# Mutating a minibinder against a bacterial short-chain dehydrogenase

The surface this binder covers is a largely hydrophobic helical face, edged with glutamates, beside a strand whose backbone is open for pairing. It belongs to a bacterial NAD(P)-dependent dehydrogenase of the short-subunit alcohol dehydrogenase family. Every structure and binding outcome here is computed, and none has been measured.

Target sequence: MNIMKDKVALVTGAASGLGFATARAFAQAGASVVLADWKEQYVNAAAQLLKAEGFEILAIKCDVSDEKEVEQMVEKTVAEKLFSSLFISRRSTHMN

Starting minibinder, 76 residues: MMSEEEIGKRFAALFIRAARKEAKKRGVSPDELRSRLKRALLQSQDPEAELNIILAGMSPEALRAFREEAERILNQ

In silico complex, binder last:
Amino acid sequence: MNIMKDKVALVTGAASGLGFATARAFAQAGASVVLADWKEQYVNAAAQLLKAEGFEILAIKCDVSDEKEVEQMVEKTVAEKLFSSLFISRRSTHMN
Amino acid sequence: MMSEEEIGKRFAALFIRAARKEAKKRGVSPDELRSRLKRALLQSQDPEAELNIILAGMSPEALRAFREEAERILNQ
Repeated sequence: MNIMKDKVALVTGAASGLGFATARAFAQAGASVVLADWKEQYVNAAAQLLKAEGFEILAIKCDVSDEKEVEQMVEKTVAEKLFSSLFISRRSTHMN
Repeated sequence: MMSEEEIGKRFAALFIRAARKEAKKRGVSPDELRSRLKRALLQSQDPEAELNIILAGMSPEALRAFREEAERILNQ
């Protein structure tokens, strides 16, 4: 069931057990999920697990206490998830 | 350390600033961006929205603060 198709979920603390479970639930519901955590190795591993399940995942190392890293995470999420839909006309063109 | 309300407000301001920067790069008008952001951030349950962004991992208080601040910024 894809009740979250075309939605983007940004999950902070995604390398934790609760954050990972939350990210997986959103992905199972059809969302594109951005995983953010300050532990780069752990967030990348989490992303690999979810990508292996066929989900659309973006992993970003981010220390949420660091304003510059938060800004960079938001910019990347916007550029790759928000505006990729603005450029991609697949759902609104000949791909019927 | 940082309150849940403060987390939500800061995230809203940073998100909208980043979105405005990217829209300028892509030639998206300020009015069109405002409409898209309102739909994505404030009407996330709207089935006709092109894109919805859901902030998970935030407490209910932080998410409420995020939405309130986003609304304040976008309605200026």

The binder's first helix lies across target V70, V74, V78 and F83, while its R10, R17 and K21 form salt bridges with target E67, E71 and E75. Its second helix reaches target F83 and L86, and its residues 52 to 56 pair with the target strand around V8 and L10.

Each candidate is compared with the parent sequence, the best design up to that point.

## N52G

Q: Would ordering N52G give us a better binder than we have now?

A: No, the prediction is an equivalent binder, so the parent stays. Binder loop residue N52 rests against target K7 and makes a backbone hydrogen bond with V8. Glycine keeps neither contact steadily, which suggests that both are dispensable.

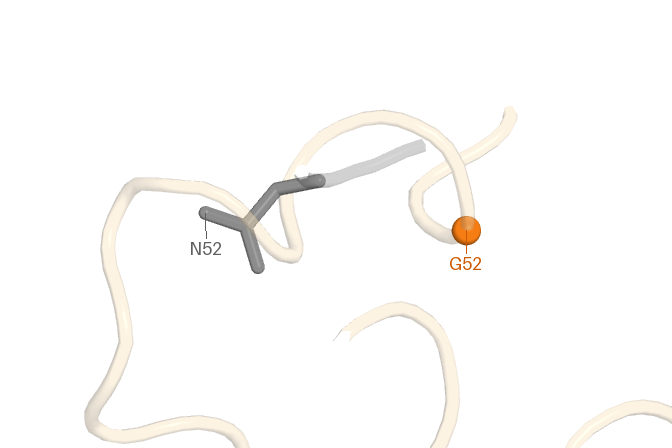
N52G, with the old binder laid onto the new pose, old side chain gray and new orange; target residues, blue in close-ups, are too distant to draw. Dashes in these pictures mark polar contacts in a single prediction; the discussion ignores those that don't recur across predictions.

## L51V

Q: Should L51V be considered a gain-of-binding variant?

A: No, it is predicted to be neutral and is set aside. In the binder's loop, leucine touches target L82. The shorter valine keeps that contact and adds S85, with no evident benefit.

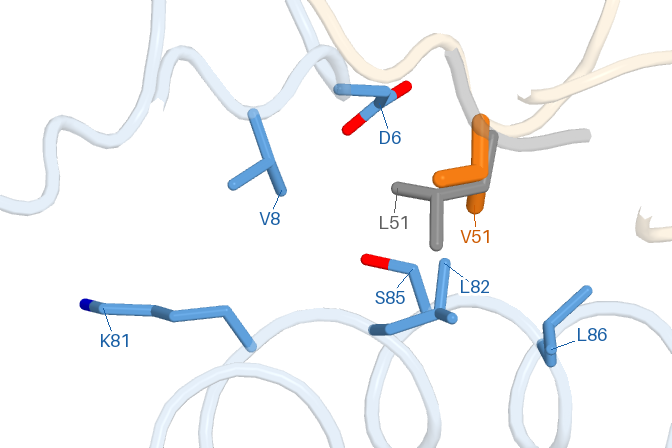
L51V near target K81, L82 and S85.

## A19K and L33Q

Q: Do A19K and L33Q together leave affinity intact?

A: No, predicted affinity drops, and the pair is rejected. Binder A19, in the first helix, grazes target V78 and F83, while L33, in the second, rests on F83. The candidate has no reliable modelled pose. Polar groups probably suit this oily patch poorly, but we cannot apportion the blame.

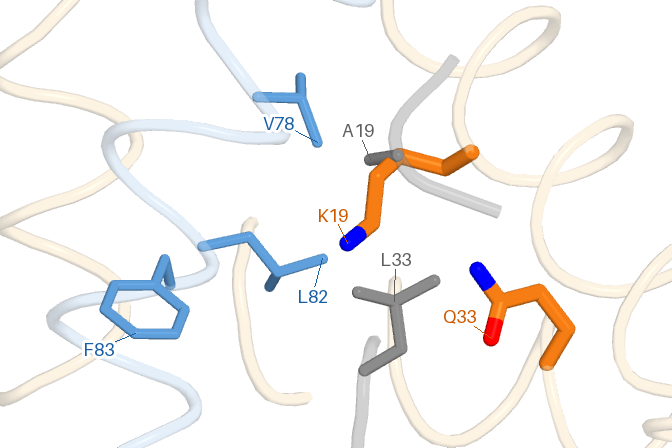
A19K and L33Q with target V78, L82 and F83.

## L51F

Q: Would you expect L51F to help the binder engage the target?

A: No, modelled engagement seems unaffected, and the parent stands. Phenylalanine gives up leucine's contact with target L82 and only brushes D6. That loop contact apparently contributes little.

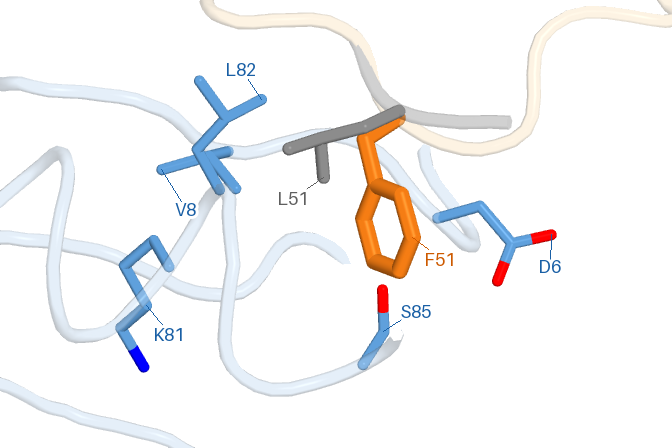
L51F near target D6, V8 and L82.

## A19F

Q: Is A19F good or bad for binding?

A: Good, by a large predicted margin, and it becomes the parent. Where alanine hardly reached target V78 and F83, phenylalanine nestles against V78, L82, F83 and L86. The ring plausibly fills a hydrophobic hollow that alanine left empty.

Elsewhere, binder L14 gains target E71, F15 gains L82, and R36 hydrogen-bonds to the L86 backbone. Binder E22 loses target V78, and A56 loses its backbone bond with T12.

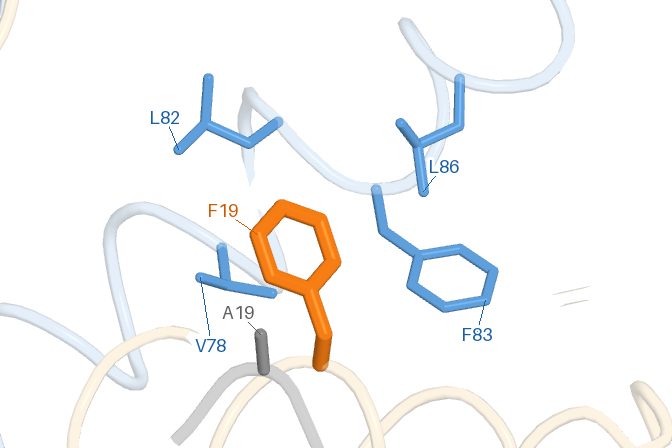
A19F among target V78, L82, F83 and L86.

## E22Y

Q: With E22Y, does the binder become less sticky toward the target?

A: Yes, it is predicted to be less sticky, so glutamate stays. In the first helix, E22 lies against target A79 and F83. Tyrosine keeps both and adds V78, while binder L14 picks up target V70. These added contacts do not explain the decline.

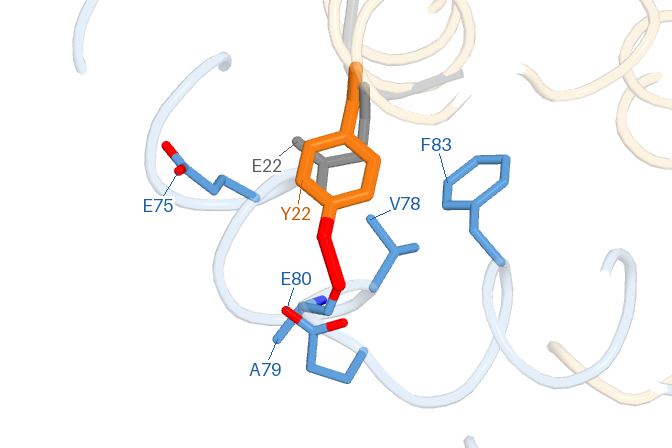
E22Y near target V78, A79 and F83, with the old binder laid onto the new pose.

## F19Q and R26Y

Q: Would ordering F19Q with R26Y get us a better binder?

A: No, a far worse one is predicted, and we keep the parent. Glutamine retains only target V78, abandoning L82, F83 and L86. At position 26 in the same helix, tyrosine still touches target F83 but lacks arginine's hydrogen bond to the A79 backbone. Binder F15 also loses target V74, and R36 its bond to L86. Emptying the hollow is a likely cause, though neither mutation is isolated.

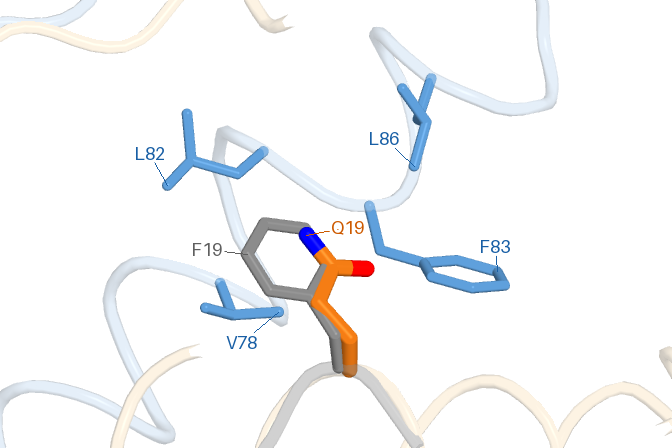
F19Q with target V78, L82, F83 and L86.

## A23L

Q: Does A23L count as a gain-of-binding variant?

A: No, computed binding is about level, and alanine stays. This first-helix residue trades target F83 for V78 as the pose shifts. Binder R10 gains a bond to the target S65 backbone, and F11 gains T12 and V64 but loses V74. Binder L14 and F15 lose target E71 and V78, respectively. The extra bulk seems to rearrange the interface without improving it.

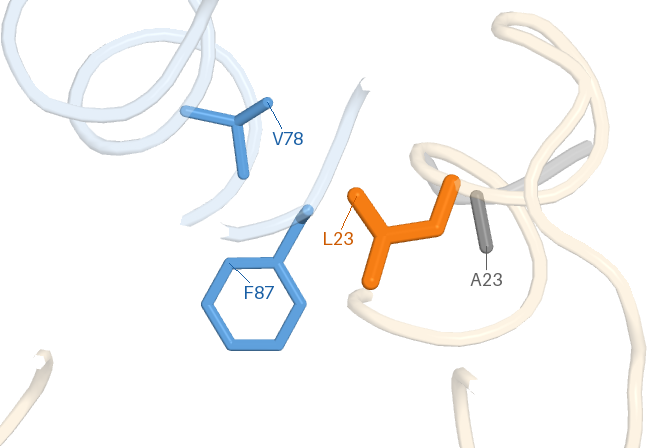
A23L near target V78 and F87, with the old binder laid onto the new pose.

## I53Q

Q: Does I53Q leave the binder's affinity intact?

A: No, predicted affinity falls sharply, and the mutation is rejected. I53, in the binder's strand, only skims target V8, yet with glutamine no dependable pose emerges. So light a contact hardly explains this. Isoleucine favors strands and may support the shape needed for pairing.

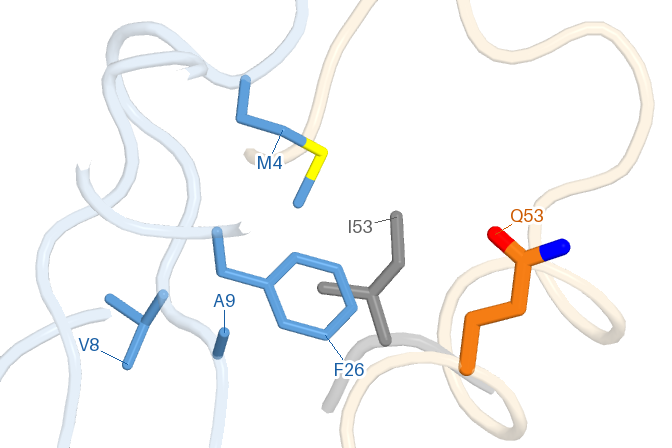
I53Q with target M4, V8, A9 and F26.

## F11M and L51F

Q: Would you expect F11M with L51F to help engagement?

A: Yes, the pair is predicted to help, and both enter the parent. In the first helix, methionine only grazes target V70 and V74, where phenylalanine sat firmly. Position 51 now has no steady target contact with either side chain. The contacts leave the gain unexplained, and although L51F was neutral in an earlier parent, that does not establish F11M as the cause.

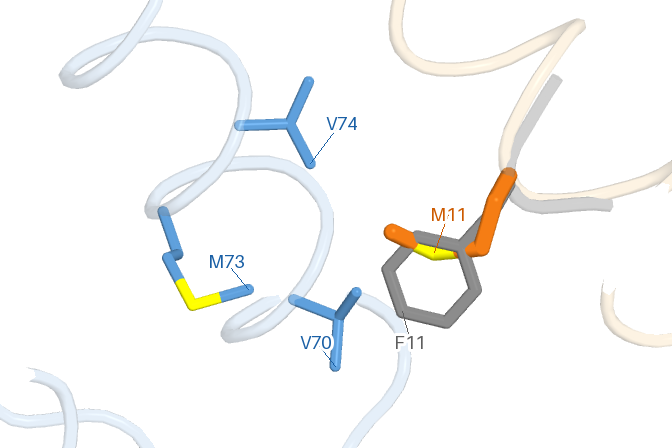
F11M beside target V70, M73 and V74.

## E50P

Q: Good or bad for binding: E50P?

A: Good, according to the prediction, and it is carried forward. Neither glutamate nor proline at this loop position touches the target steadily, though binder K21 gains packing against target E75. Proline restricts the backbone and may steady the approach to the binder's strand, but that is an inference.

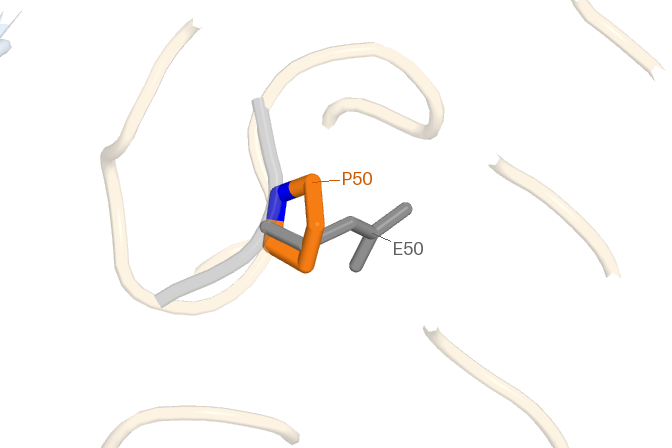
E50P, with no target residue near enough to draw.

## R17E

Q: Does R17E make the binder less sticky?

A: No, it is modelled as equally sticky, and the parent is unchanged. Reversing this first-helix charge removes the salt bridge with target E71. Binder K21 then bridges to E71 and stops packing on target E75, which may compensate.

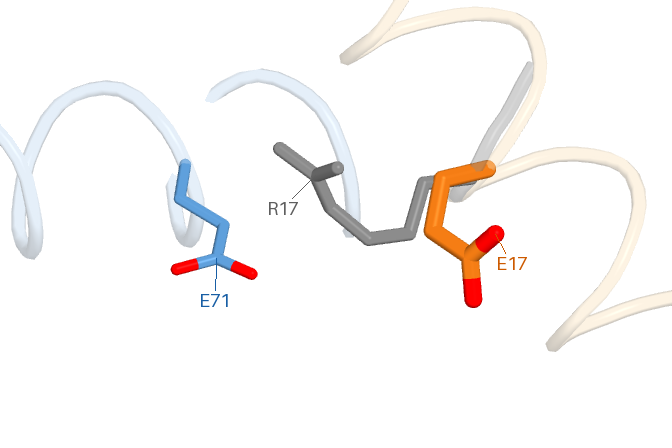
R17E with target E71.

## M11F

Q: Would ordering the reversal M11F give us a better binder?

A: No, we expect an equivalent one, so methionine stays. Phenylalanine restores packing on target V70 and V74, where methionine now just brushes V74. Either hydrophobic side chain seems to serve, which further cautions against crediting the earlier gain to methionine alone.

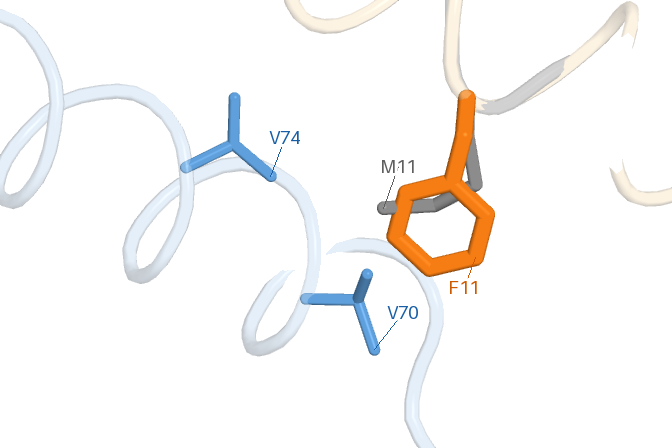
M11F beside target V70 and V74.

## I53Y

Q: Should I53Y be considered a gain-of-binding variant?

A: No, it is predicted to lose binding and is discarded. In this parent, I53 rests on target L82. Tyrosine keeps that contact and adds a hydrogen bond to S85, but binder K21, L33 and A49 lose their packing on target E75, F83 and K7, respectively. Together with I53Q, this suggests that the position prefers a compact, nonpolar side chain.

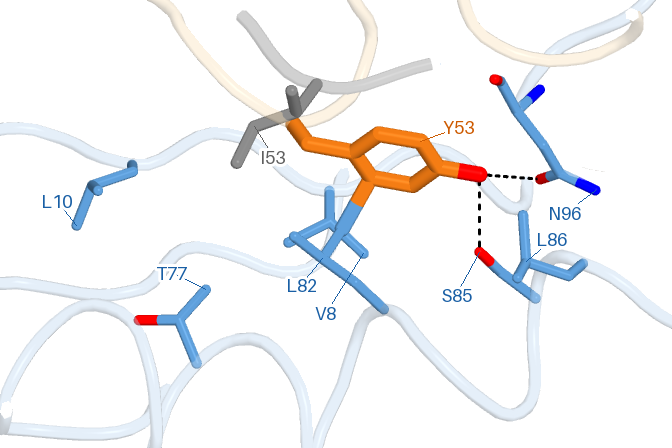
I53Y near target V8, L10, L82 and S85.

## F19I

Q: Is affinity preserved with F19I?

A: No, computed affinity drops, so phenylalanine stays. Isoleucine holds target V78, F83 and L86 but misses L82, while binder K21 and L33 lose their packing on target E75 and F83. Hydrophobicity alone appears insufficient here, and the ring's size and reach probably matter.

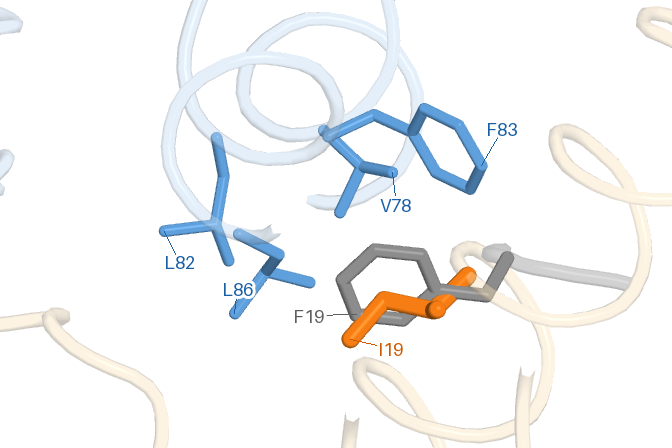
F19I among target V78, L82, F83 and L86.

## V28T

Q: Would you expect V28T to help the binder engage the target?

A: No, predicted engagement is much the same, and valine stays. In the loop after the first helix, V28 leans on target F83 and F87. Threonine, similar in shape but polar, touches them only lightly, and binder L33 loses F83. This edge of the patch seems forgiving.

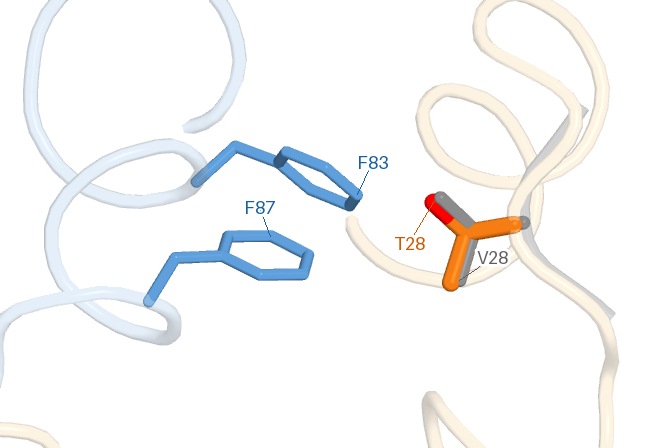
V28T beside target F83 and F87.

## R17S

Q: Is R17S good or bad for binding?

A: Neither, by prediction, so arginine stays. Serine gives up the salt bridge to target E71, and binder K21 loses its packing on target E75. No replacement bridge appears this time, suggesting that the R17 bridge is dispensable.

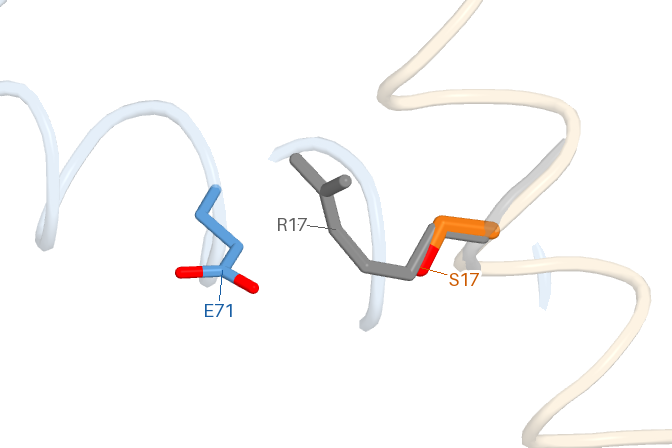
R17S with target E71.

## What this target wants from a binder

The best design carries F11M, A19F, E50P and L51F. It has a confidently modelled interface and is predicted to bind far better than the start.

Its sequence: MMSEEEIGKRMAALFIRAFRKEAKKRGVSPDELRSRLKRALLQSQDPEAPFNIILAGMSPEALRAFREEAERILNQ

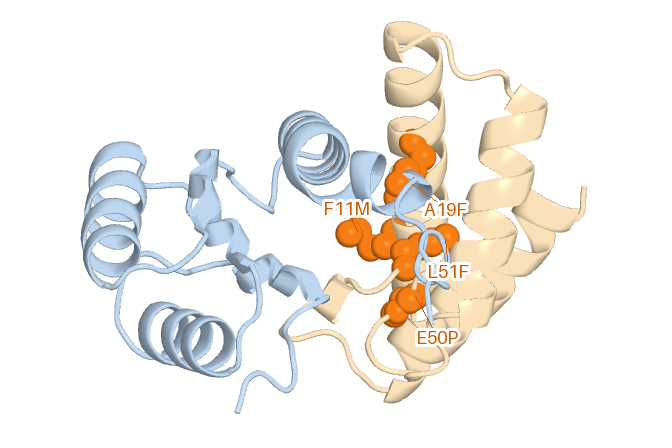
The whole final complex, with the target pale blue, the binder pale orange and side chains that differ from the start as orange spheres.

Above all, the predictions favor a large aromatic side chain at binder position 19, set against target V78, L82, F83 and L86. Binder F15, A18, L33 and L37 extend that hydrophobic cover, while R26 and R36 hydrogen-bond to the target backbone at A79 and L86.

Along the strand, they favor isoleucine at binder position 53, beside I54 and A56, whose backbones pair with target V8 and L10. Proline at binder position 50 helps without steady contact. Binder R10, R17 and K21 complement the target's glutamates, although R17 is replaceable, and binder positions 11, 28, 51 and 52 tolerate some change.

The predictions argue against smaller or polar residues at binder position 19, glutamine or tyrosine at 53, and tyrosine at 22. Added contacts alone do not ensure better predicted binding.